What stands out at this site is an exposed phenylalanine near the target's C-terminal end, with more aromatic residues just after it. The target is a CoA-binding domain-containing protein from Bacteroidota.

Target sequence: MTITKANIDIFLTHKNIAVIGASARTKKFGNEVIKELVKKGYAVYPIHLTAETLEGVKCYHSIGELPAEVQSIHISTNNKKANDIIVAAKQKGMTQIWVQQRSENEKTYDLANGVNMITNQCFLMHLGPVKGGHKFHRSIKSFFGKLPK

The binder is a three-helix miniprotein.

Starting binder: SEDEDLYEMFYQQALFLLEQFVDDNEDISEDEADDALDAFFARVLGAFYDIYLEENPGASPAAIASARAILARVRRELRAEGRATVEENARSR

Predicted starting complex, target first:
């Protein structure tokens, strides 16, 4: 599956976005995603089974509870959970799905039909205003791609 | 500021890698956590520093000192988060 700049740009135009993978107990990457989206003026819809708020934002308990205008979701759960979340998002009618780099597995790509799915990309390197972030991110991927697993 | 941008970039990328590391090593015991995290940070933040120098060959001594201080801050903050995650995983077993 090939991810284009156009696919990323389309995703970023949707200003109502669900986020799943943040934690109430520890700081996870999803927590940083919520914080950066709020900072950039997005309407953020964190999904968490029990927390009432995450990063000062009201939570929803499931994808099914999301308002209909929420068409985008960022998924930073582990790769064992991501595919079930993708299925639920598609069943809800969501069209914009970002699967955070590392959250996907080989079966994830079979779920891309009918939606704008972004995989193998770090969301915050595309959202943020940090100069040189894309170059730094490529250098990190290159460096760690050279190491044995 | 440039320092704030650098801090956020280092923090967010190191947090991403830390989360992956802990997920890939779910059986780290609480007794092993400090050594495992020290090894992780030495490798990862060492790489961040090397990449920073490569991308900023004209960096002043002051800029390099700031980058080192930022990396040390990131290490301290994320070590606490990594420790908490290891403890949470142990309780879930």
């Amino acid at each position: 599956m090939t991810i284009t700049k156009a696919n990323i740009d389309i995703f970023l135009t949707h200003k109502n976005i669900a986020v799943i993978g943040a934690s109430a107990r520890t700081k996870k990457f999803g927590n940083e995603v919520i914080k950066e989206l709020v900072k950039k003026g997005y309407a953020v819809y964190p999904i968490h089974l029990t927390a009432e708020t995450l990063e000062g934002v009201k939570c929803y308990h499931s994808i099914g509870e999301l308002p209909a205008e929420v068409q985008s979701i960022h998924i930073s759960t582990n790769n064992k959970k991501a595919n079930d979340i993708i299925v639920a998002a598609k069943q809800k009618g969501m069209t914009q799905i970002w699967v955070q780099q590392r959250s996907e597995n080989e079966k994830t790509y079979d779920l891309a039909n009918g939606v704008n799915m972004i995989t193998n990309q770090c969301f915050l390197m595309h959202l943020g205003p940090v100069k040189g972030g894309h170059k730094f991110h490529r250098s990190i991927k290159s460096f760690f791609g050279k190491l044995p697993k | 500021s440039e320092d704030e941008d650098l801090y956020e970039m280092f923090y967010q990328q190191a947090l991403f890698l830390l989360e992956q590391f802990v997920d890939d090593n779910e059986d780290i015991s609480e007794d092993e956590a400090d050594d495992a995290l020290d090894a992780f940070f030495a490798r990862v933040l060492g790489a961040f520093y090397d990449i920073y120098l490569e991308e900023n060959p004209g960096a002043s001594p002051a800029a390099i000192a700031s980058a080192r201080a930022i990396l040390a801050r990131v290490r301290r903050e994320l070590r606490a988060e990594g420790r908490a995650t290891v403890e949470e995983n142990a309780r879930s077993r």

That phenylalanine is the target's F136. In the starting model, the binder's M9 and F10 (helix 1) and F48 and I51 (helix 2) all touch it. Helix 1 also runs past the target's F29, E32, E36 and L124, while helix 3 lies near R25 and K27. Everything below, structures and effects alike, is computed: plausible, but not tested at the bench. "The template" means the best design so far.

## L15F, L17H and E19Q

In the L15F, L17H, E19Q variant, recognition of the target was predicted to be poorer than in the template. All three sit on helix 1. L15 had packed against the target's K27, K28 and F29, L17 against F144, and E19 had packed on K28 and hydrogen-bonded to F29's backbone. The new model was too uncertain to read contacts from. One inference is that polar H17 suited greasy F144 less well, but the three effects can't be separated. The template stayed as it was.

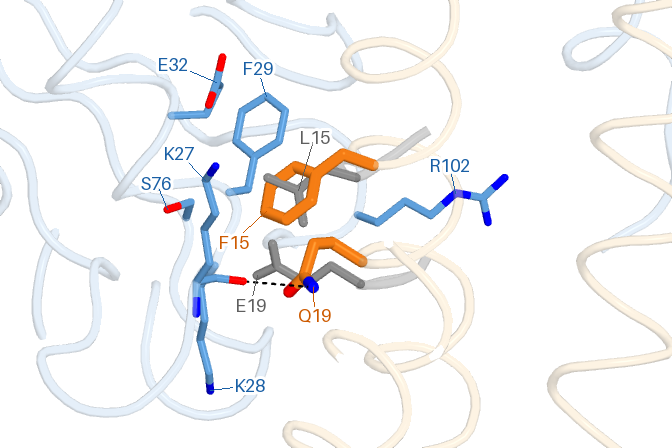
L15F and E19Q near the target's K27, K28 and F29, with old side chains in gray, new ones in orange and target residues in blue. These views use one predicted model apiece and draw its polar contacts as dashes; the description keeps to bonds found in a majority of the models.

## E8K and Q12Y

In silico, E8K plus Q12Y should raise affinity for the target by a large margin. On helix 1, E8 had sat near the target's E36, a like charge, while pairing with K39; K8 packed on V130 instead. Q12 already touched E32 and L124 and hydrogen-bonded to E36. Y12 kept all that and added M125, probably because its ring offers more nonpolar surface. The pair can't be split, so both mutations went into the template.

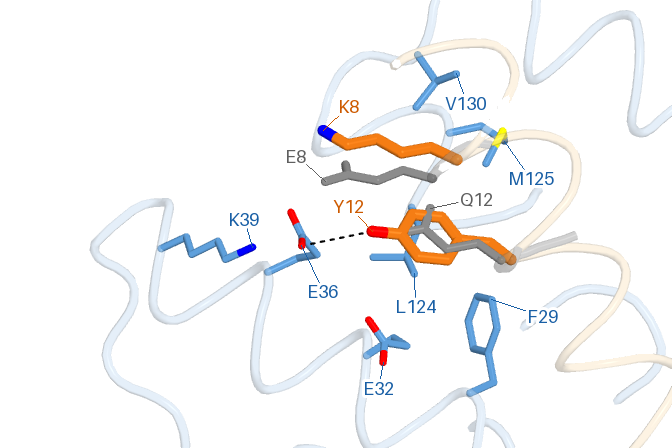
E8K and Q12Y, drawn with the target's E32, E36, K39, L124, M125 and V130.

## F10V and Y12F

When you put F10V and Y12F into the binder, predicted affinity for the target falls. V10 lost F10's contact with the target's F136. F12 still packed on E32 and L124 and picked up P129, but lost M125 and the hydrogen bond to E36. That fits a simple inference: phenylalanine has no hydroxyl to offer an acidic neighbor. Either mutation could be to blame, and neither was kept.

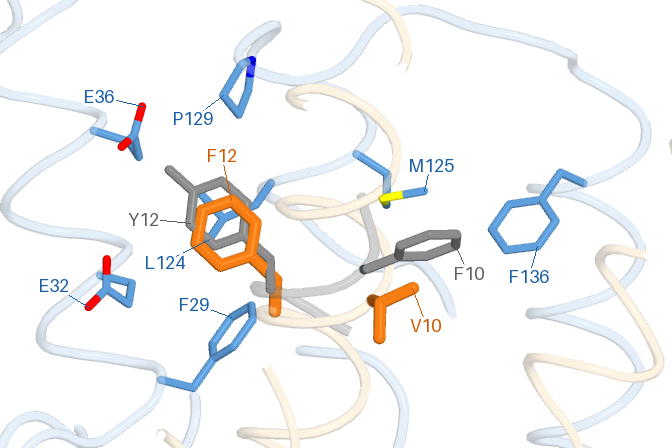
F10V and Y12F, drawn with the target's E32, E36, L124, M125, P129 and F136.

## V44P, A47L and I51D

Model output for V44P, A47L and I51D: severely impaired binding to the target. These are helix 2 positions. V44 had no steady target contact, A47 packed on the target's F143, and I51 on F136, S139 and I140. The model gave no trustworthy new placement. Putting a charged aspartate among those nonpolar side chains is a likely problem, though a proline inside a helix is another. The template carried on unchanged.

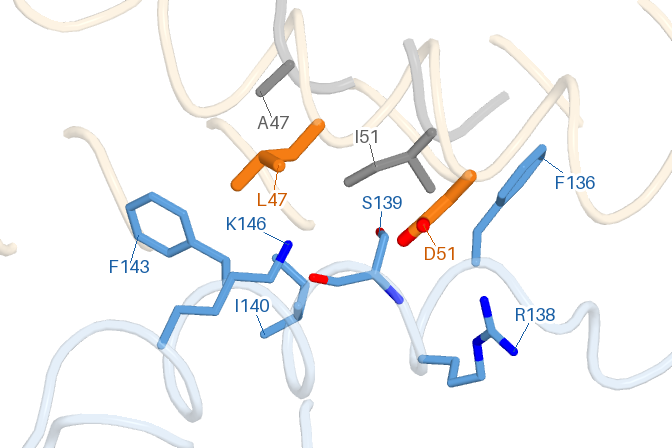
A47L and I51D, drawn with the target's F136, S139, I140 and F143.

## L15A and A84P

For L15A with A84P, predicted binding to the target is much lower. In the template, L15 packed on the target's F29 and E32, while A84, on helix 3, only grazed T26. No reliable pose came back, so the new contacts are unknown. Alanine leaves much less nonpolar surface for F29, and proline tends to disrupt helices; either could explain the drop. Both were dropped.

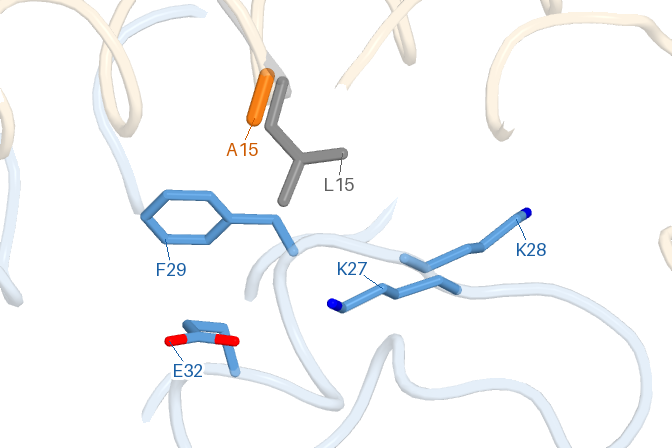
L15A, drawn with the target's K27, K28, F29 and E32.

## F48M and E81H

Our model estimated that F48M and E81H together diminished binding. M48, on helix 2, still packed on the target's F136 and I140, just as F48 had. On helix 3, H81 still touched K27 but lost E81's hydrogen bond to K27's backbone. Y12's bond to E36 also vanished. Those lost polar contacts are the likelier explanation, although methionine is not cleared. The template kept F48 and E81.

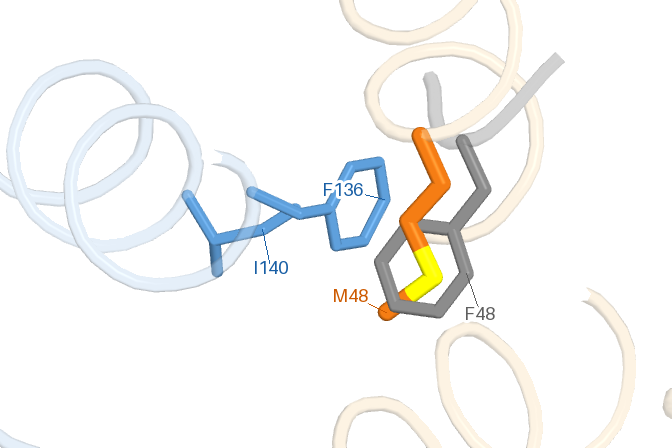
F48M, drawn with the target's F136 and I140.

## D5E, E81L and E88P

In the D5E, E81L, E88P variant, recognition of the target was predicted to be poorer than in the template. At the start of helix 1, E5 moved from the target's V130 to K131. On helix 3, L81 lost the hydrogen bond to K27's backbone and most of its packing, and P88 lost E88's salt bridge with R25. Uncharged side chains probably serve this basic edge poorly. The share of each mutation is unknown, and none was carried forward.

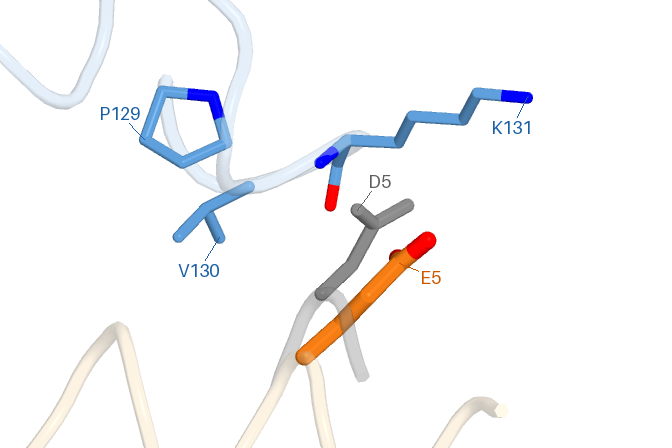
D5E, drawn with the target's P129, V130 and K131.

## L17H, F48R and E88M

In silico, L17H, F48R and E88M together should sharply lower affinity for the target. The template's L17 packed on the target's F144 and L147, F48 on F136 and I140, and E88 paired with R25. The variant's pose was too unsure to show what replaced them. All three swaps look mismatched in polarity or charge: two polar side chains facing nonpolar ones, and a neutral one facing R25. The template was untouched.

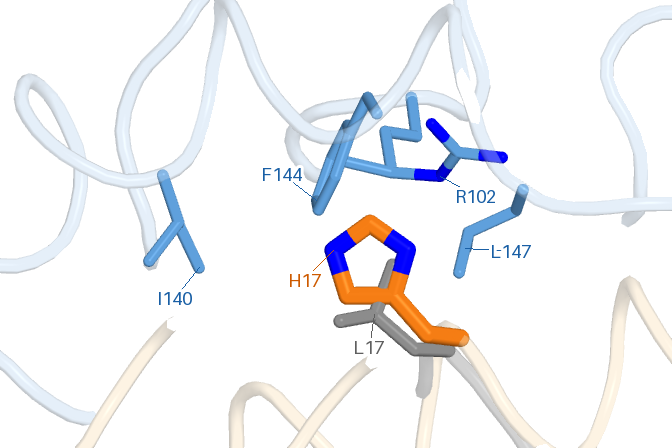
L17H, with the variant laid onto the earlier design's pose, near the target's I140, F144 and L147.

## Y12R, Q20S and I51A

When you put Y12R, Q20S and I51A into the binder, predicted affinity for the target falls. R12 formed salt bridges with the target's E32 and E36 but lost M125. S20, on helix 1, had only a marginal contact with R102, where Q20 had packed. A51 kept F136 but lost S139 and I140. K8 also left V130 and came near K39, a like charge. The new salt bridges apparently didn't make up for the lost packing. The template retained Y12, Q20 and I51.

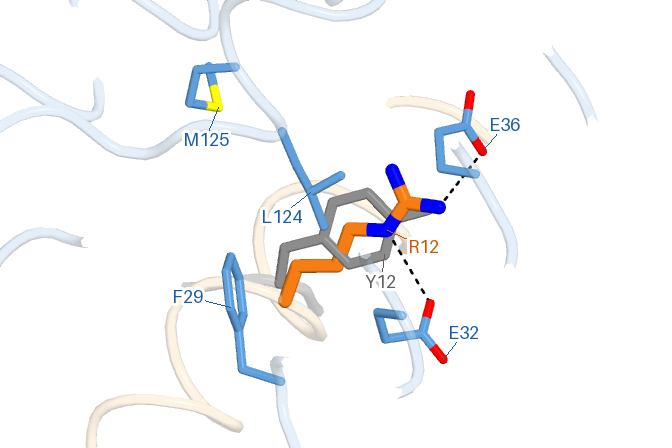
Y12R, drawn with the target's F29, E32, E36, L124 and M125.

## Q13R, F16L and F48E

Model output for Q13R, F16L and F48E: severely impaired binding to the target. On helix 1, Q13 had packed on the target's F136, H137 and I140, and F16 on F29, Q100, Q101 and R102. F48 covered F136 and I140 from helix 2. No dependable new contacts could be read. Charge placed against F136 and I140 is a reasonable suspect, but F16L may have contributed. None of the three was adopted.

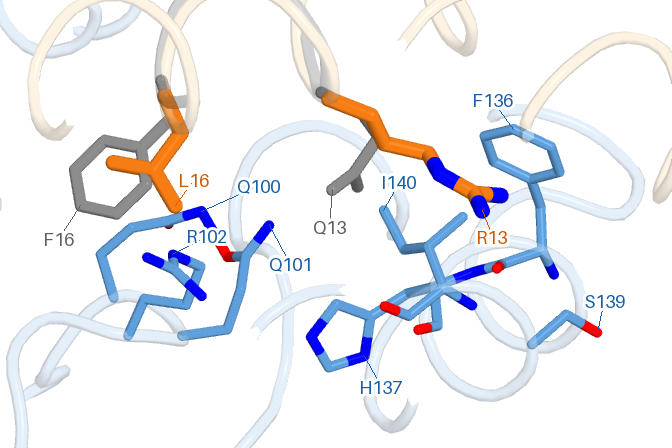
Q13R and F16L, with the variant laid onto the earlier design's pose, near the target's Q100, Q101, R102, F136, H137 and I140.

## L15M, F21M and I51T

For L15M, F21M and I51T, predicted binding to the target is much lower. The whole binder shifted. M15 only grazed the target's K27, and T51 touched F143 instead of F136, S139 and I140. F21, on helix 1, had no steady target contact before or after. L6 gained H134, F136 and H137, while M9 lost G133 and F136. Threonine's smaller, more polar side chain may hold this nonpolar patch less well. The template stayed put.

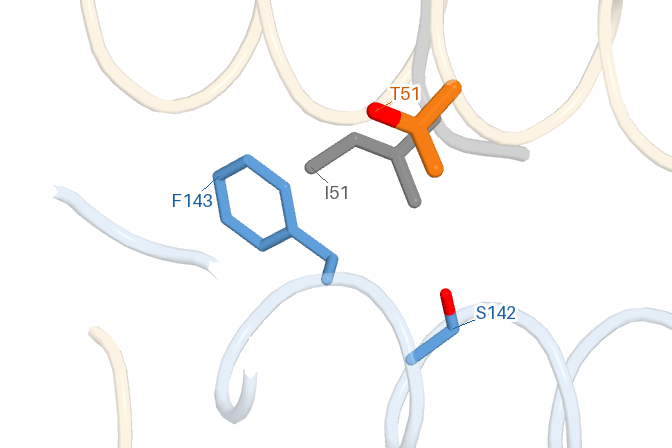
I51T, with the old binder laid onto the new pose, near the target's S142 and F143.

## F21M and N25H

Our model estimated that F21M with N25H diminished binding. Neither residue did much at the interface: F21 had no steady contact, and N25, in the loop after helix 1, merely brushed the target's K149, which H25 did not. Elsewhere, Y12 lost M125 and Q13 traded F136 for C122, while E19 gained F29. These small changes don't really explain the result. Neither mutation was kept.

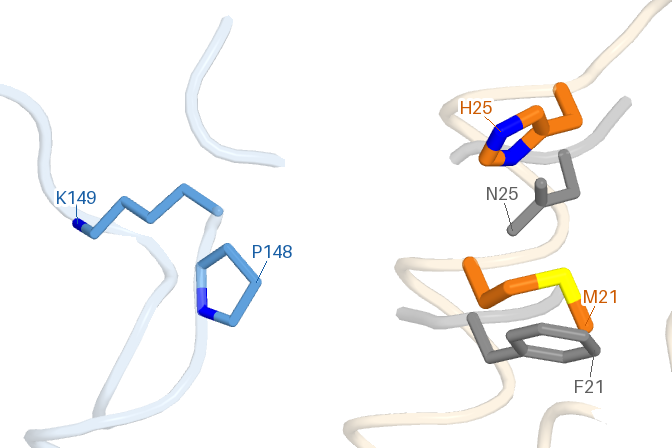
F21M and N25H, drawn with the target's P148 and K149.

## E55Q, A80V and T85Q

In the E55Q, A80V, T85Q variant, recognition of the target was predicted to be far better than in the template. On helix 2, Q55 kept E55's hydrogen bond to the target's S139 and its packing on K135, then added F136 and a bond to K135's backbone. On helix 3, T85 had barely met T26; Q85 packed on T26 and K28 and bonded to K27's backbone. Neutral amides often suit exposed backbone, a plausible reason here. A80V made no steady contact, and its share is unknown. All three joined the template.

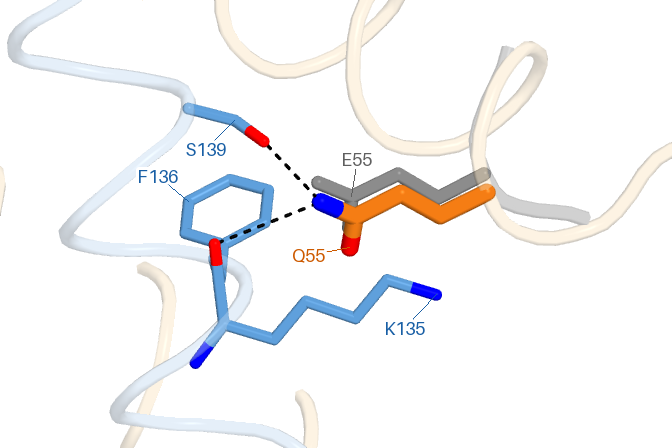
E55Q, drawn with the target's K135, F136 and S139.

## D50P and Q85R

In silico, D50P and Q85R together should sharply lower affinity for the target. D50, on helix 2, had no steady target contact, nor did P50. R85 still packed on T26 and K28 but lost the hydrogen bond to K27's backbone and put a positive charge near K28. That repulsion may matter, but so may proline's effect on the helix. The template kept D50 and Q85.

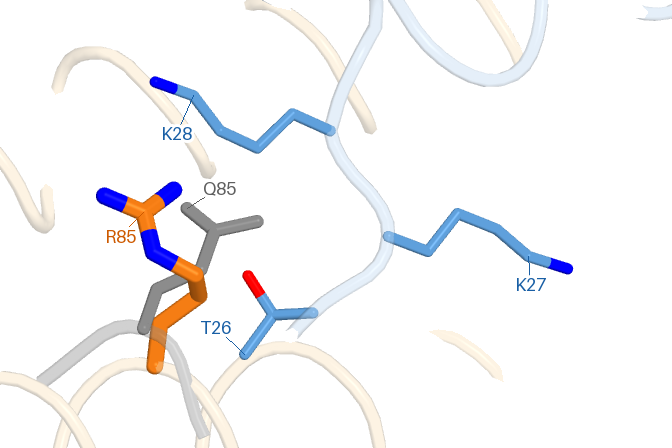
Q85R, drawn with the target's T26, K27 and K28.

## L15V, I51Y and Q85E

When you put L15V, I51Y and Q85E into the binder, predicted affinity for the target falls steeply. V15 kept F29 but lost K28. Y51 kept F136, S139 and I140 but lost F143. E85 kept only T26, losing K28 and the bond to K27's backbone. Q55 also lost its hydrogen bonds to S139 and K135's backbone. The lost polar contacts probably hurt, though no single mutation can be blamed. None was carried forward.

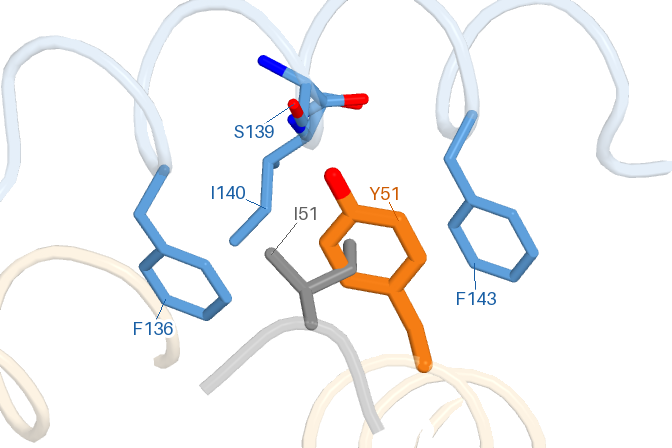
I51Y, drawn with the target's F136, S139, I140 and F143.

## Where it ended up

The best design overall is the starting binder plus E8K, Q12Y, E55Q, A80V and T85Q, with predicted binding far better than at the start.

Final binder: SEDEDLYKMFYYQALFLLEQFVDDNEDISEDEADDALDAFFARVLGAFYDIYLEQNPGASPAAIASARAILARVRRELRVEGRAQVEENARSR

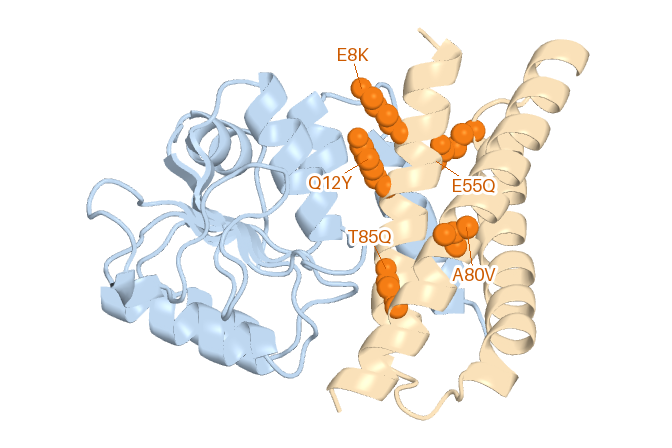
The whole final complex, with the target in pale blue, the binder in pale orange and the side chains that differ from the start as orange spheres.

## What this target wants from a binder

The predictions favor a nonpolar face on helices 1 and 2, set against the target's F136, I140 and F143. I51 looks like the best fit there: aspartate, alanine, threonine and tyrosine all came in losing combinations. F48 is similar, with arginine and glutamate in variants that fared much worse than the one with methionine. L15 is favored beside F29, since phenylalanine, alanine, methionine and valine all appeared in weaker variants.

At position 12, facing E32, E36, L124 and M125, the predictions favor tyrosine, which is both aromatic and polar. Phenylalanine and arginine each kept only part of that, though always alongside other changes.

Near K27 and K135, they favor side chains that hydrogen-bond to the target's backbone: E81, Q85 and Q55. At 85, neither arginine nor glutamate kept that bond. E88 seems useful opposite R25.

What to avoid, on this evidence, is charge against the F136 patch and proline within the helices. Every one of these mutations was tested in company, so treat them as strong hints, not isolated effects.